# Shaping a nanobody against a CaMKII association-domain protein

A tryptophan sits on one of the target's β-strands, in a site lined with aromatic and aliphatic side chains and dotted with charges. The target is an Escherichia coli protein annotated as containing a calcium/calmodulin-dependent protein kinase II association domain, and the binder is a nanobody. All structures and outcomes here were computed, not measured, with the effect of each swap inferred from how a prediction model rated the interface.

Target sequence: MVSENYLSDAVLLPTVSNKARLTDAERVDYFEHFLAKKPTGKIDMRTIRLGCNKAIDTGTYTFTFADKSTVSARYTFTYAWDGKEWKISTHHSSAMPEG

Starting nanobody: QVQLVESGGGLVQAGGSLRLSCAASGRTFSINGMAWFRQAPGKEREFVAAVYLGVLTDYADSVKGRFTISRDNAKNTVFLQMNSLKPEDTAVYYCAAMKFPMRPEEERFYDYWGQGTQVTVSS

Co-folded model of the target and the binder:
């Protein structure tokens, strides 16, 4: 998640912030705070749709943090092939509505 | 192309610990997942652990609670901390990397492989 190269205009819609992250600096700032909590994530459910130069990876994941708290969320990653590599074009993560 | 170099293998007594390292070099911007596999003599190579998309991890059931995979984002380096080692953990440990993080437990989706490092756990 964090170490992935996002497109320069990629859109990150994080679970625990109302602010979309639209620049590299904003995405890095979000992930620095997120990583400070020492998360470990596991995908619970996943569907991948692979096209020629686009892909969608959507599902649910659960993060466990150093204080043993957990966050479960629904996610969608979209990807674009930029001629060299797959890059994240959007990442949406939202909390489960009933926990 | 990407080169993967493992280090940290060796001989250790049962109950001991080792930390394996895998450094990726070359066109590392194309790598979205890294993993460890192992192969004991006479057995099929098996999945051990993976880290992908930054913080997502997966582990084989036989190593859960004892092994921890982690990564250093700045250097495209992955570590495997192996605690409470058992003789059945004896194997050659291979680092692997994939461009698109498909199914991390299936070796056929990994594009790059290291040469392996021997881990021997004496009883």
């Amino acid at each position: 998640m964090v170490s992935e190269n996002y497109l320069s205009d990629a859109v990150l819609l994080p679970t625990v912030s109302n602010k979309a992250r639209l620049t590299d600096a904003e995405r890095v700032d979000y992930f620095e705070h997120f990583l400070a909590k020492k998360p470990t994530g596991k995908i619970d459910m996943r569907t991948i749709r692979l096209g020629c130069n686009k892909a969608i990876d959507t599902g649910t994941y659960t993060f466990t943090f150093a204080d043993k708290s957990t966050v479960s969320a629904r996610y969608t990653f979209t990807y674009a092939w930029d001629g060299k590599e797959w890059k994240i074009s959007t990442h949406h993560s939202s909390a489960m509505p009933e926990g | 192309q990407v080169q993967l170099v493992e280090s940290g293998g060796g001989l250790v007594q049962a109950g001991g610990s080792l930390r394996l390292s895998c450094a990726a070099s070359g066109r590392t911007f194309s790598i979205n997942g890294m993993a460890w596999f192992r192969q004991a003599p006479g057995k099929e190579r098996e999945f051990v652990a993976a880290v992908y998309l930054g913080v997502l991890t997966d582990y084989a059931d036989s190593v859960k609670g004892r092994f921890t995979i982690s990564r250093d984002n700045a250097k495209n380096t992955v570590f495997l901390q192996m605690n409470s080692l058992k003789p059945e953990d004896t194997a050659v440990y291979y680092c692997a990397a994939m461009k698109f993080p498909m199914r991390p437990e299936e070796e056929r989706f990994y594009d790059y492989w290291g040469q392996g490092t021997q881990v021997t756990v004496s009883s």

Numbering runs sequentially along each chain and follows no antibody scheme. In the starting model, the nanobody's CDR1 lay against target Lys84 and Glu85. CDR2 ran alongside the target strand from Thr40 to Ile43, while CDR3 reached Arg46 and the patch around that tryptophan, Trp86. Each variant was made from, and compared with, the best design so far, called the reference.

## 1. Position 100

The swap p.Phe100Tyr was computed to be unfavorable, and the starting design remained the reference. In CDR3, Phe100 had rested against target Ala55, Tyr79 and Trp86. The variant could not be placed reliably on the target, so its contacts are unknown. Tyrosine adds only a hydroxyl, which may have been hard to accommodate in this largely nonpolar patch.

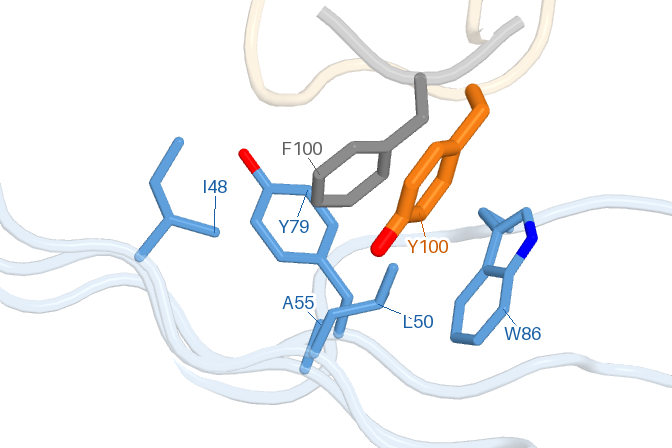
The p.Phe100Tyr swap near target Ala55, Tyr79 and Trp86, with the old side chain gray, the new one orange and target residues blue. Here and below, any dashes link polar atoms that lie close in one sampled model; the text follows the consensus of the predictions, so the two can differ.

## 2. Positions 29, 52 and 53

Together, p.Phe29Val + p.Tyr52Ser + p.Leu53Lys were expected to reduce affinity, and the reference stayed. Phe29 in CDR1 had leaned on target Lys84 and Glu85, while in CDR2 Tyr52 met target Ile43 and Leu53 met Phe77. No dependable arrangement emerged for the variant. Shrinking two aromatics and putting a charge beside a phenylalanine could each have cost nonpolar contact, but their effects cannot be separated.

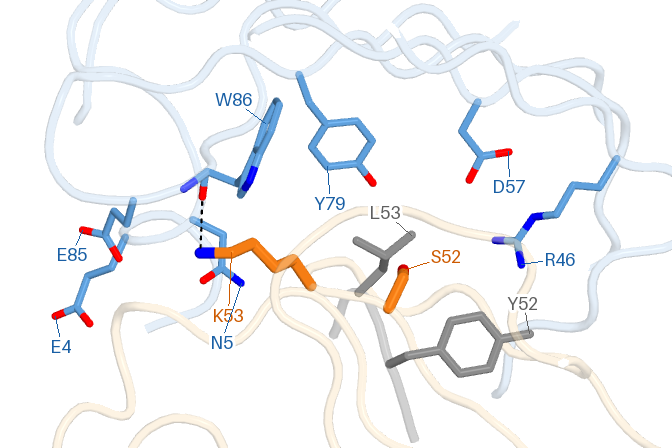
The p.Leu53Lys and p.Tyr52Ser swaps, with target Asn5, Arg46, Asp57 and Tyr79.

## 3. Positions 30, 32 and 57

The combination p.Ser30Arg + p.Asn32Leu + p.Thr57Val was predicted to be helpful and became the reference. In CDR1, Arg30 kept the serine's backbone hydrogen bond to target Glu85 and reached the backbone of Glu4, though it also approached the like-charged Lys87. Asn32 had only grazed target Trp86, whereas Leu32 settled against Asn5.

In CDR2, Val57 gave up the threonine's side-chain hydrogen bond to target Gly41 but preserved the main-chain pairing and the contact with Thr40. Binder Phe29 slipped away from Lys84 and Glu85. No single swap could claim the gain.

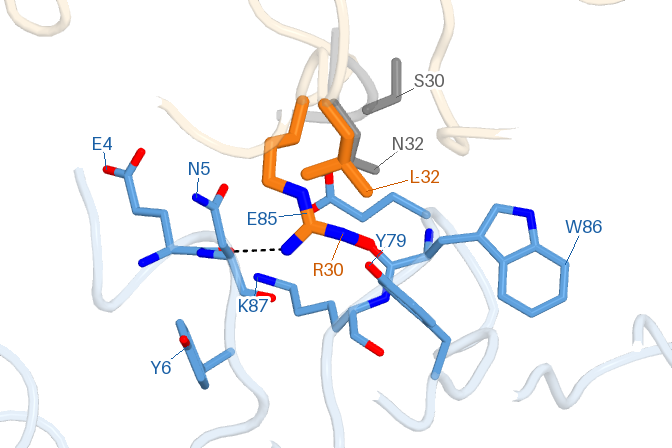
The p.Ser30Arg and p.Asn32Leu swaps, with target Glu4, Asn5, Glu85, Trp86 and Lys87.

## 4. Position 110

On its own, p.Tyr110Pro was expected to enhance affinity, and it was carried forward. Neither residue at this CDR3 position touched the target consistently. Elsewhere, binder Leu32 gained contact with target Trp86, Leu53 with Ile88 and Leu56 with Tyr61, while Val55 left Pro39 and Met102 lost its backbone hydrogen bond to Arg46. Proline restricts the main chain, so it may have acted indirectly by reshaping CDR3.

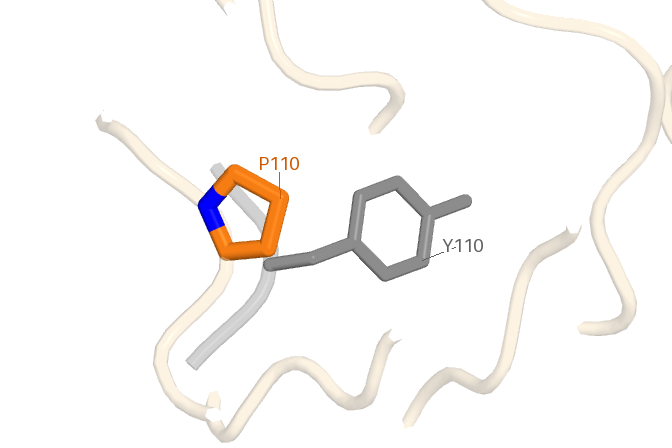
The p.Tyr110Pro swap, with no target residue close enough to be drawn.

## 5. Positions 55, 56 and 57

The CDR2 swaps p.Val55Ala + p.Leu56Phe + p.Val57Ile were computed to be strongly unfavorable and were dropped. Val55 and Val57 had both paired with target Gly41 through the backbone, and between them Leu56 nestled among Gly41, Ile43, Tyr61 and Phe63. The variant had no trustworthy placement. Strand pairing needs a close approach, so altering the bulk of three consecutive side chains plausibly spoiled the fit.

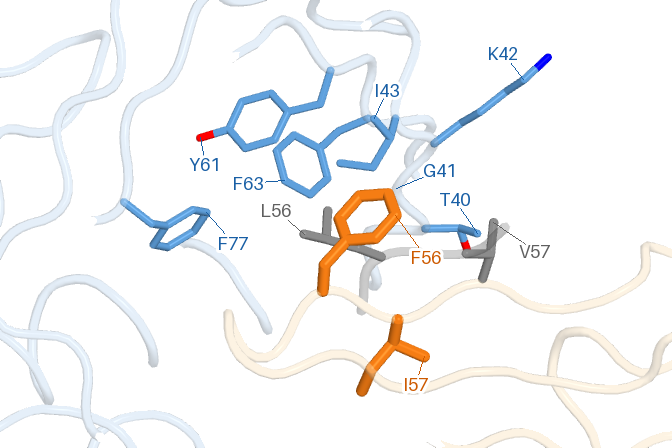
The p.Leu56Phe and p.Val57Ile swaps, with target Thr40, Gly41, Ile43, Tyr61 and Phe63.

## 6. Position 101

With p.Pro101Gly, affinity was expected to fall sharply, so proline stayed. This CDR3 residue had lain against target Tyr79 and hydrogen-bonded to Arg46 through its backbone. Glycine held neither contact, and binder Leu32 and Leu56 also lost target Trp86 and Ile43, respectively. The proline ring probably supplied both a nonpolar surface and a constraint on the loop.

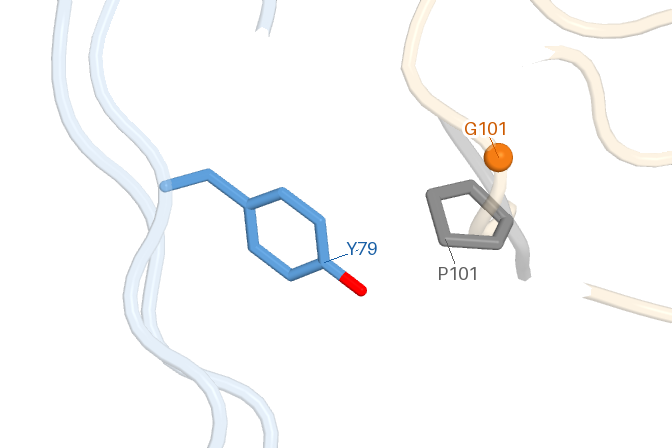
The p.Pro101Gly swap beside target Tyr79.

## 7. Position 52

The single swap p.Tyr52His was predicted to be harmful and was not kept. Tyrosine had touched target Ile43, but histidine found no lasting partner. Binder Leu32 lost target Trp86, and Pro101 lost its hydrogen bond to Arg46. The smaller ring seems to have surrendered a contact without offering the nearby arginine anything in return.

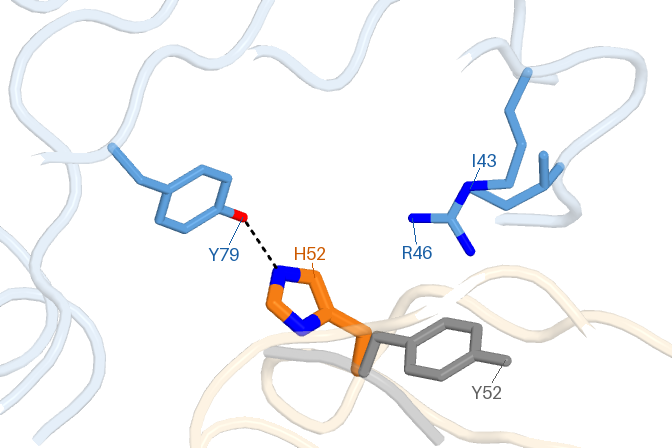
The p.Tyr52His swap, with target Ile43, Arg46 and Tyr79.

## 8. Positions 29, 30 and 100

Taken together, p.Phe29Ser + p.Arg30Gly + p.Phe100Leu were predicted to be harmless but no improvement, leaving the reference unchanged. Ser29 traded the phenylalanine's contact with target Lys84 for a hydrogen bond to Glu85. Gly30 merely brushed Glu85, abandoning the arginine's interactions, including a salt bridge to target Glu4. Leu100 retained target Ala55, Tyr79 and Trp86 but not Ile48 or Leu50. Gains and losses may have cancelled.

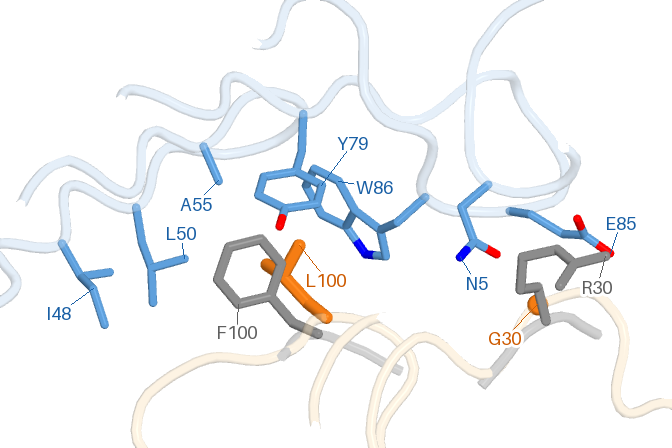
The p.Phe100Leu and p.Arg30Gly swaps, with target Ala55, Tyr79, Glu85 and Trp86.

## 9. Positions 29, 30 and 56

The set p.Phe29Leu + p.Arg30Ser + p.Leu56Tyr was expected to hurt badly and was discarded. It replaced the CDR1 residues facing target Lys84, Glu4 and Glu85, along with the leucine tucked against Ile43, Tyr61 and Phe63. The model could not settle on a complex. As in variant 5, an aromatic stood at position 56, which suggests crowding there, although neither variant isolated that swap.

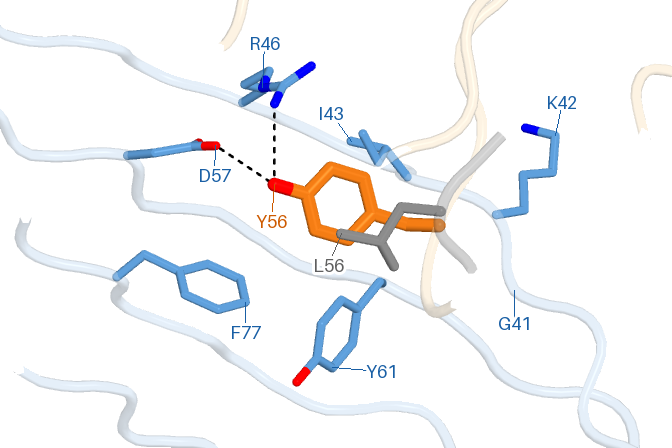
The p.Leu56Tyr swap, with target Gly41, Ile43, Tyr61 and Phe77.

## 10. Position 30

Tested alone, p.Arg30Gly was computed to be favorable and became the reference. The arginine's salt bridge and hydrogen bond to target Glu4 disappeared, as did its backbone bond to Glu85, which glycine only skimmed. The contacts do not explain the gain, though glycine may have let CDR1 adopt a more comfortable backbone shape. The result also implied that the other two swaps in variant 8 had jointly offset this benefit.

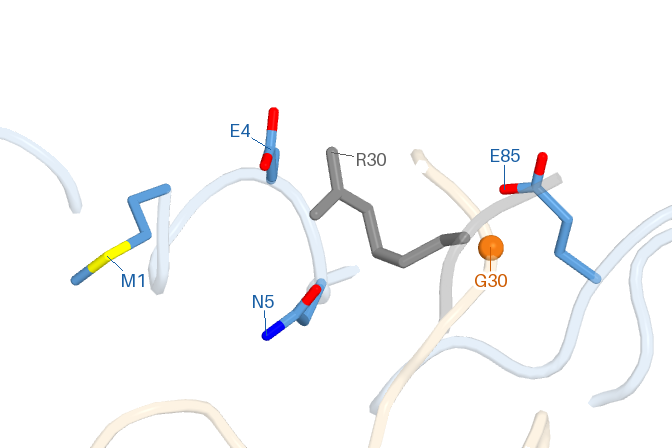
The p.Arg30Gly swap, with target Glu4, Asn5 and Glu85.

## 11. Position 32

The swap p.Leu32Thr was predicted to be very harmful, and leucine was retained. From CDR1, Leu32 had spanned target Asn5, Tyr79 and Trp86, whereas threonine scarcely reached Asn5. Binder Leu56 picked up target Phe77, but Val55 lost Phe63. A short, polar side chain apparently could not fill the space beside the two aromatic rings.

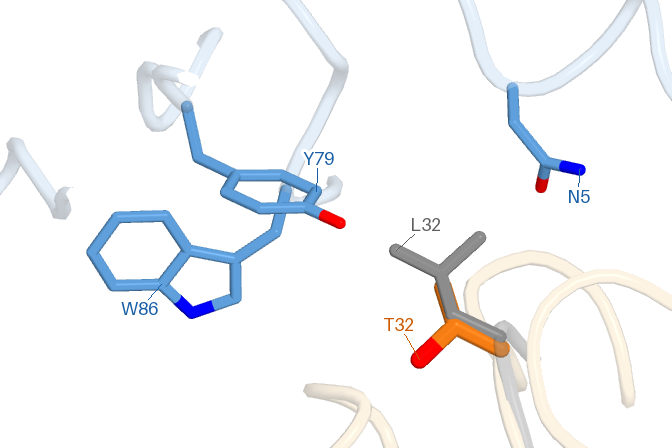
The p.Leu32Thr swap, with target Asn5, Tyr79 and Trp86.

## 12. Positions 32, 52 and 102

A large loss of affinity was expected for p.Leu32Asn + p.Tyr52Ile + p.Met102Phe, so the reference held. Asn32 hydrogen-bonded to target Asn5 but gave up Tyr79 and Trp86. Ile52 lightly touched target Ile43 and Arg46, where the tyrosine by then had no stable contact. Phe102 lost the methionine's faint contacts with target Arg46, Ile48 and Leu50, and binder Phe100 also left Leu50. Losing Leu32 fitted the previous result, though the other swaps may have contributed.

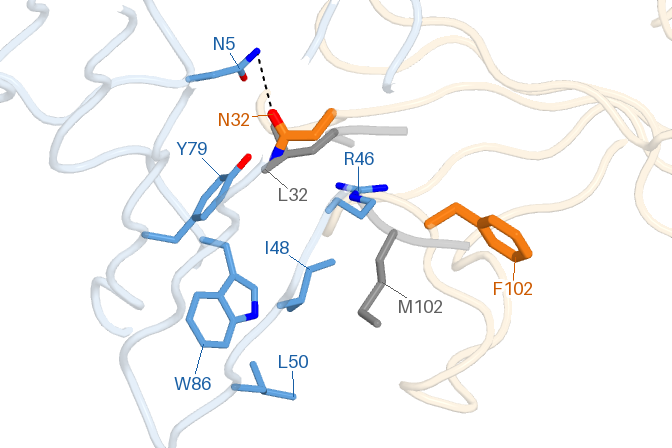
The p.Met102Phe and p.Leu32Asn swaps, with target Asn5, Ile48, Leu50, Tyr79 and Trp86.

## 13. Position 100

By itself, p.Phe100Val was computed to be neutral and was not adopted. Valine kept target Leu50 but no longer reached Ala55, Tyr79 or Trp86. Meanwhile binder Pro101 gained target Leu50, Leu56 gained Phe77 and Val57 formed a main-chain hydrogen bond with Ile43, while Val55 lost Phe63. These adjustments may have compensated for the missing ring. Position 100 seemed to tolerate a smaller nonpolar residue better than the larger, more polar tyrosine.

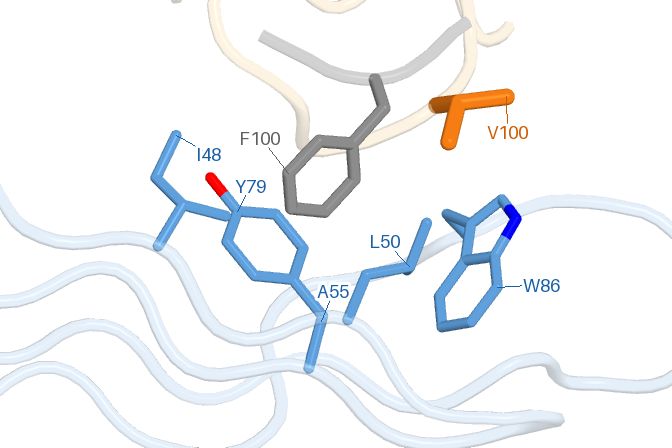
The p.Phe100Val swap, with target Leu50, Ala55, Tyr79 and Trp86.

## 14. Positions 29, 58 and 100

The combination p.Phe29Ser + p.Asp58Glu + p.Phe100Val was expected to help, and all three swaps were carried forward. Ser29 hydrogen-bonded to target Glu85, which phenylalanine had simply lain against. In CDR2, Asp58 had lacked a consistent partner, but the longer Glu58 reached target Ile43 and formed a salt bridge with Arg46. Val100 again kept only Leu50.

Binder Tyr52 also engaged target Arg46, and the backbone of Ile31 bonded to target Asn5. Since the valine alone had been neutral, the gain probably involved Ser29, Glu58 or both.

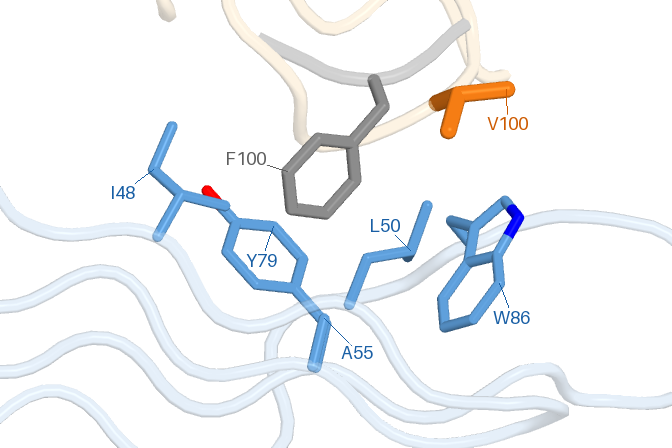
The p.Phe100Val swap, with target Ile48, Leu50, Ala55, Tyr79 and Trp86.

## 15. Position 52

For p.Tyr52Glu the computed effect was favorable, making it the new reference. Tyrosine had touched target Ile43 and hydrogen-bonded to Arg46, and glutamate formed a salt bridge with that arginine instead. Charge pairing, which histidine had not offered, probably outweighed the nearness of the target's acidic Asp57. It came with other losses too, as binder Leu56 left target Phe77, and Val57 and Glu58 both let go of Ile43.

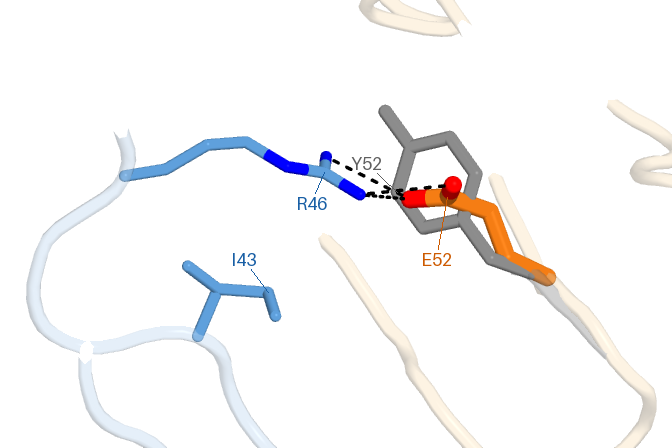
The p.Tyr52Glu swap, with target Ile43 and Arg46.

## 16. Position 102

The swap p.Met102Pro was expected to reduce affinity and was set aside. Methionine had lain across target Ile48 and Leu50, while proline contacted Ile48, Asp57 and Tyr79. Binder Val100 gained target Tyr79 and Trp86, and Pro104 gained Ile48. In CDR1, however, Ile31 lost its hydrogen bond to target Asn5, and Leu32 lost Asn5 and Tyr79. CDR3 appeared to have made its new contacts at the expense of CDR1.

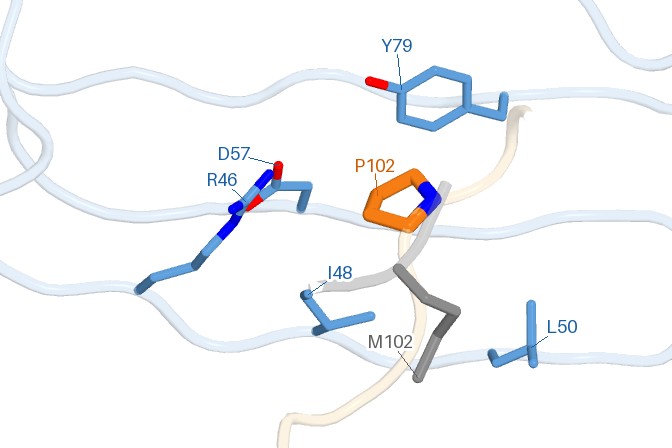
The p.Met102Pro swap, with target Ile48, Leu50, Asp57 and Tyr79.

## 17. Positions 30, 57 and 101

The swaps p.Gly30Ser + p.Val57Thr + p.Pro101Phe were predicted to be highly harmful and were not retained. Ser30, like glycine, hardly touched the target. Thr57 restored a side-chain hydrogen bond to target Gly41 but lost Thr40. Pro101 had fitted against target Ala55, Tyr79 and Trp86, whereas phenylalanine met Arg46 and Tyr79.

Binder Glu58 regained its salt bridge to target Arg46 and Val100 reached Trp86, but CDR1 lost its hydrogen bonds to Glu85 and Asn5 and its contact with Tyr79. Removing the proline was a likely contributor given variant 6, though it was not isolated here.

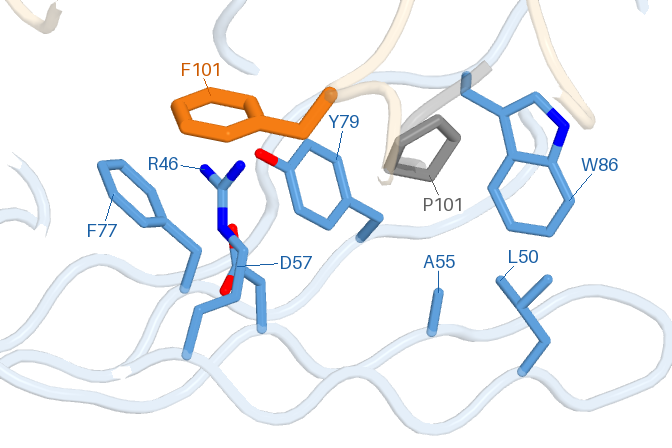
The p.Pro101Phe swap, with target Arg46, Ala55, Tyr79 and Trp86.

## The best design

Variant 15 was the best overall, with a confidently modelled interface and a far better computed result than the start. It carried p.Phe29Ser + p.Ser30Gly + p.Asn32Leu + p.Tyr52Glu + p.Thr57Val + p.Asp58Glu + p.Phe100Val + p.Tyr110Pro.

Final sequence: QVQLVESGGGLVQAGGSLRLSCAASGRTSGILGMAWFRQAPGKEREFVAAVELGVLVEYADSVKGRFTISRDNAKNTVFLQMNSLKPEDTAVYYCAAMKVPMRPEEERFPDYWGQGTQVTVSS

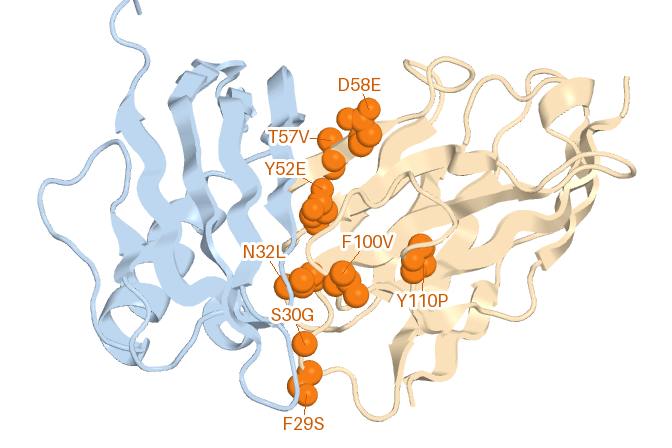
The whole final complex, with the target pale blue, the binder pale orange and side chains that differ from the start shown as orange spheres.

## What this target wants from a binder

The predictions favor nonpolar cover for the patch around target Tyr79 and Trp86, supplied by binder Leu32 and Pro101, with Met102 lying across target Ile48 and Leu50. In CDR2 they favor modest aliphatic side chains. Val55 and Val57 paired with target Gly41 through the backbone, Leu56 fitted among Ile43, Tyr61 and Phe63, and Leu53 met Phe77 and Ile88.

Among polar contacts, the best supported was a glutamate at binder position 52 facing target Arg46, which binder Arg103 also contacted. Ser29 and the Ile31 backbone added hydrogen bonds to target Glu85 and Asn5. Glycine at binder position 30 and proline at 110 were favored despite little or no contact, while position 100 tolerated phenylalanine or valine.

The predictions argue against short polar residues at binder position 32, replacing Pro101, histidine at 52, tyrosine at 100 and proline at 102. Aromatics at 56 look risky too, although they appeared only alongside other swaps.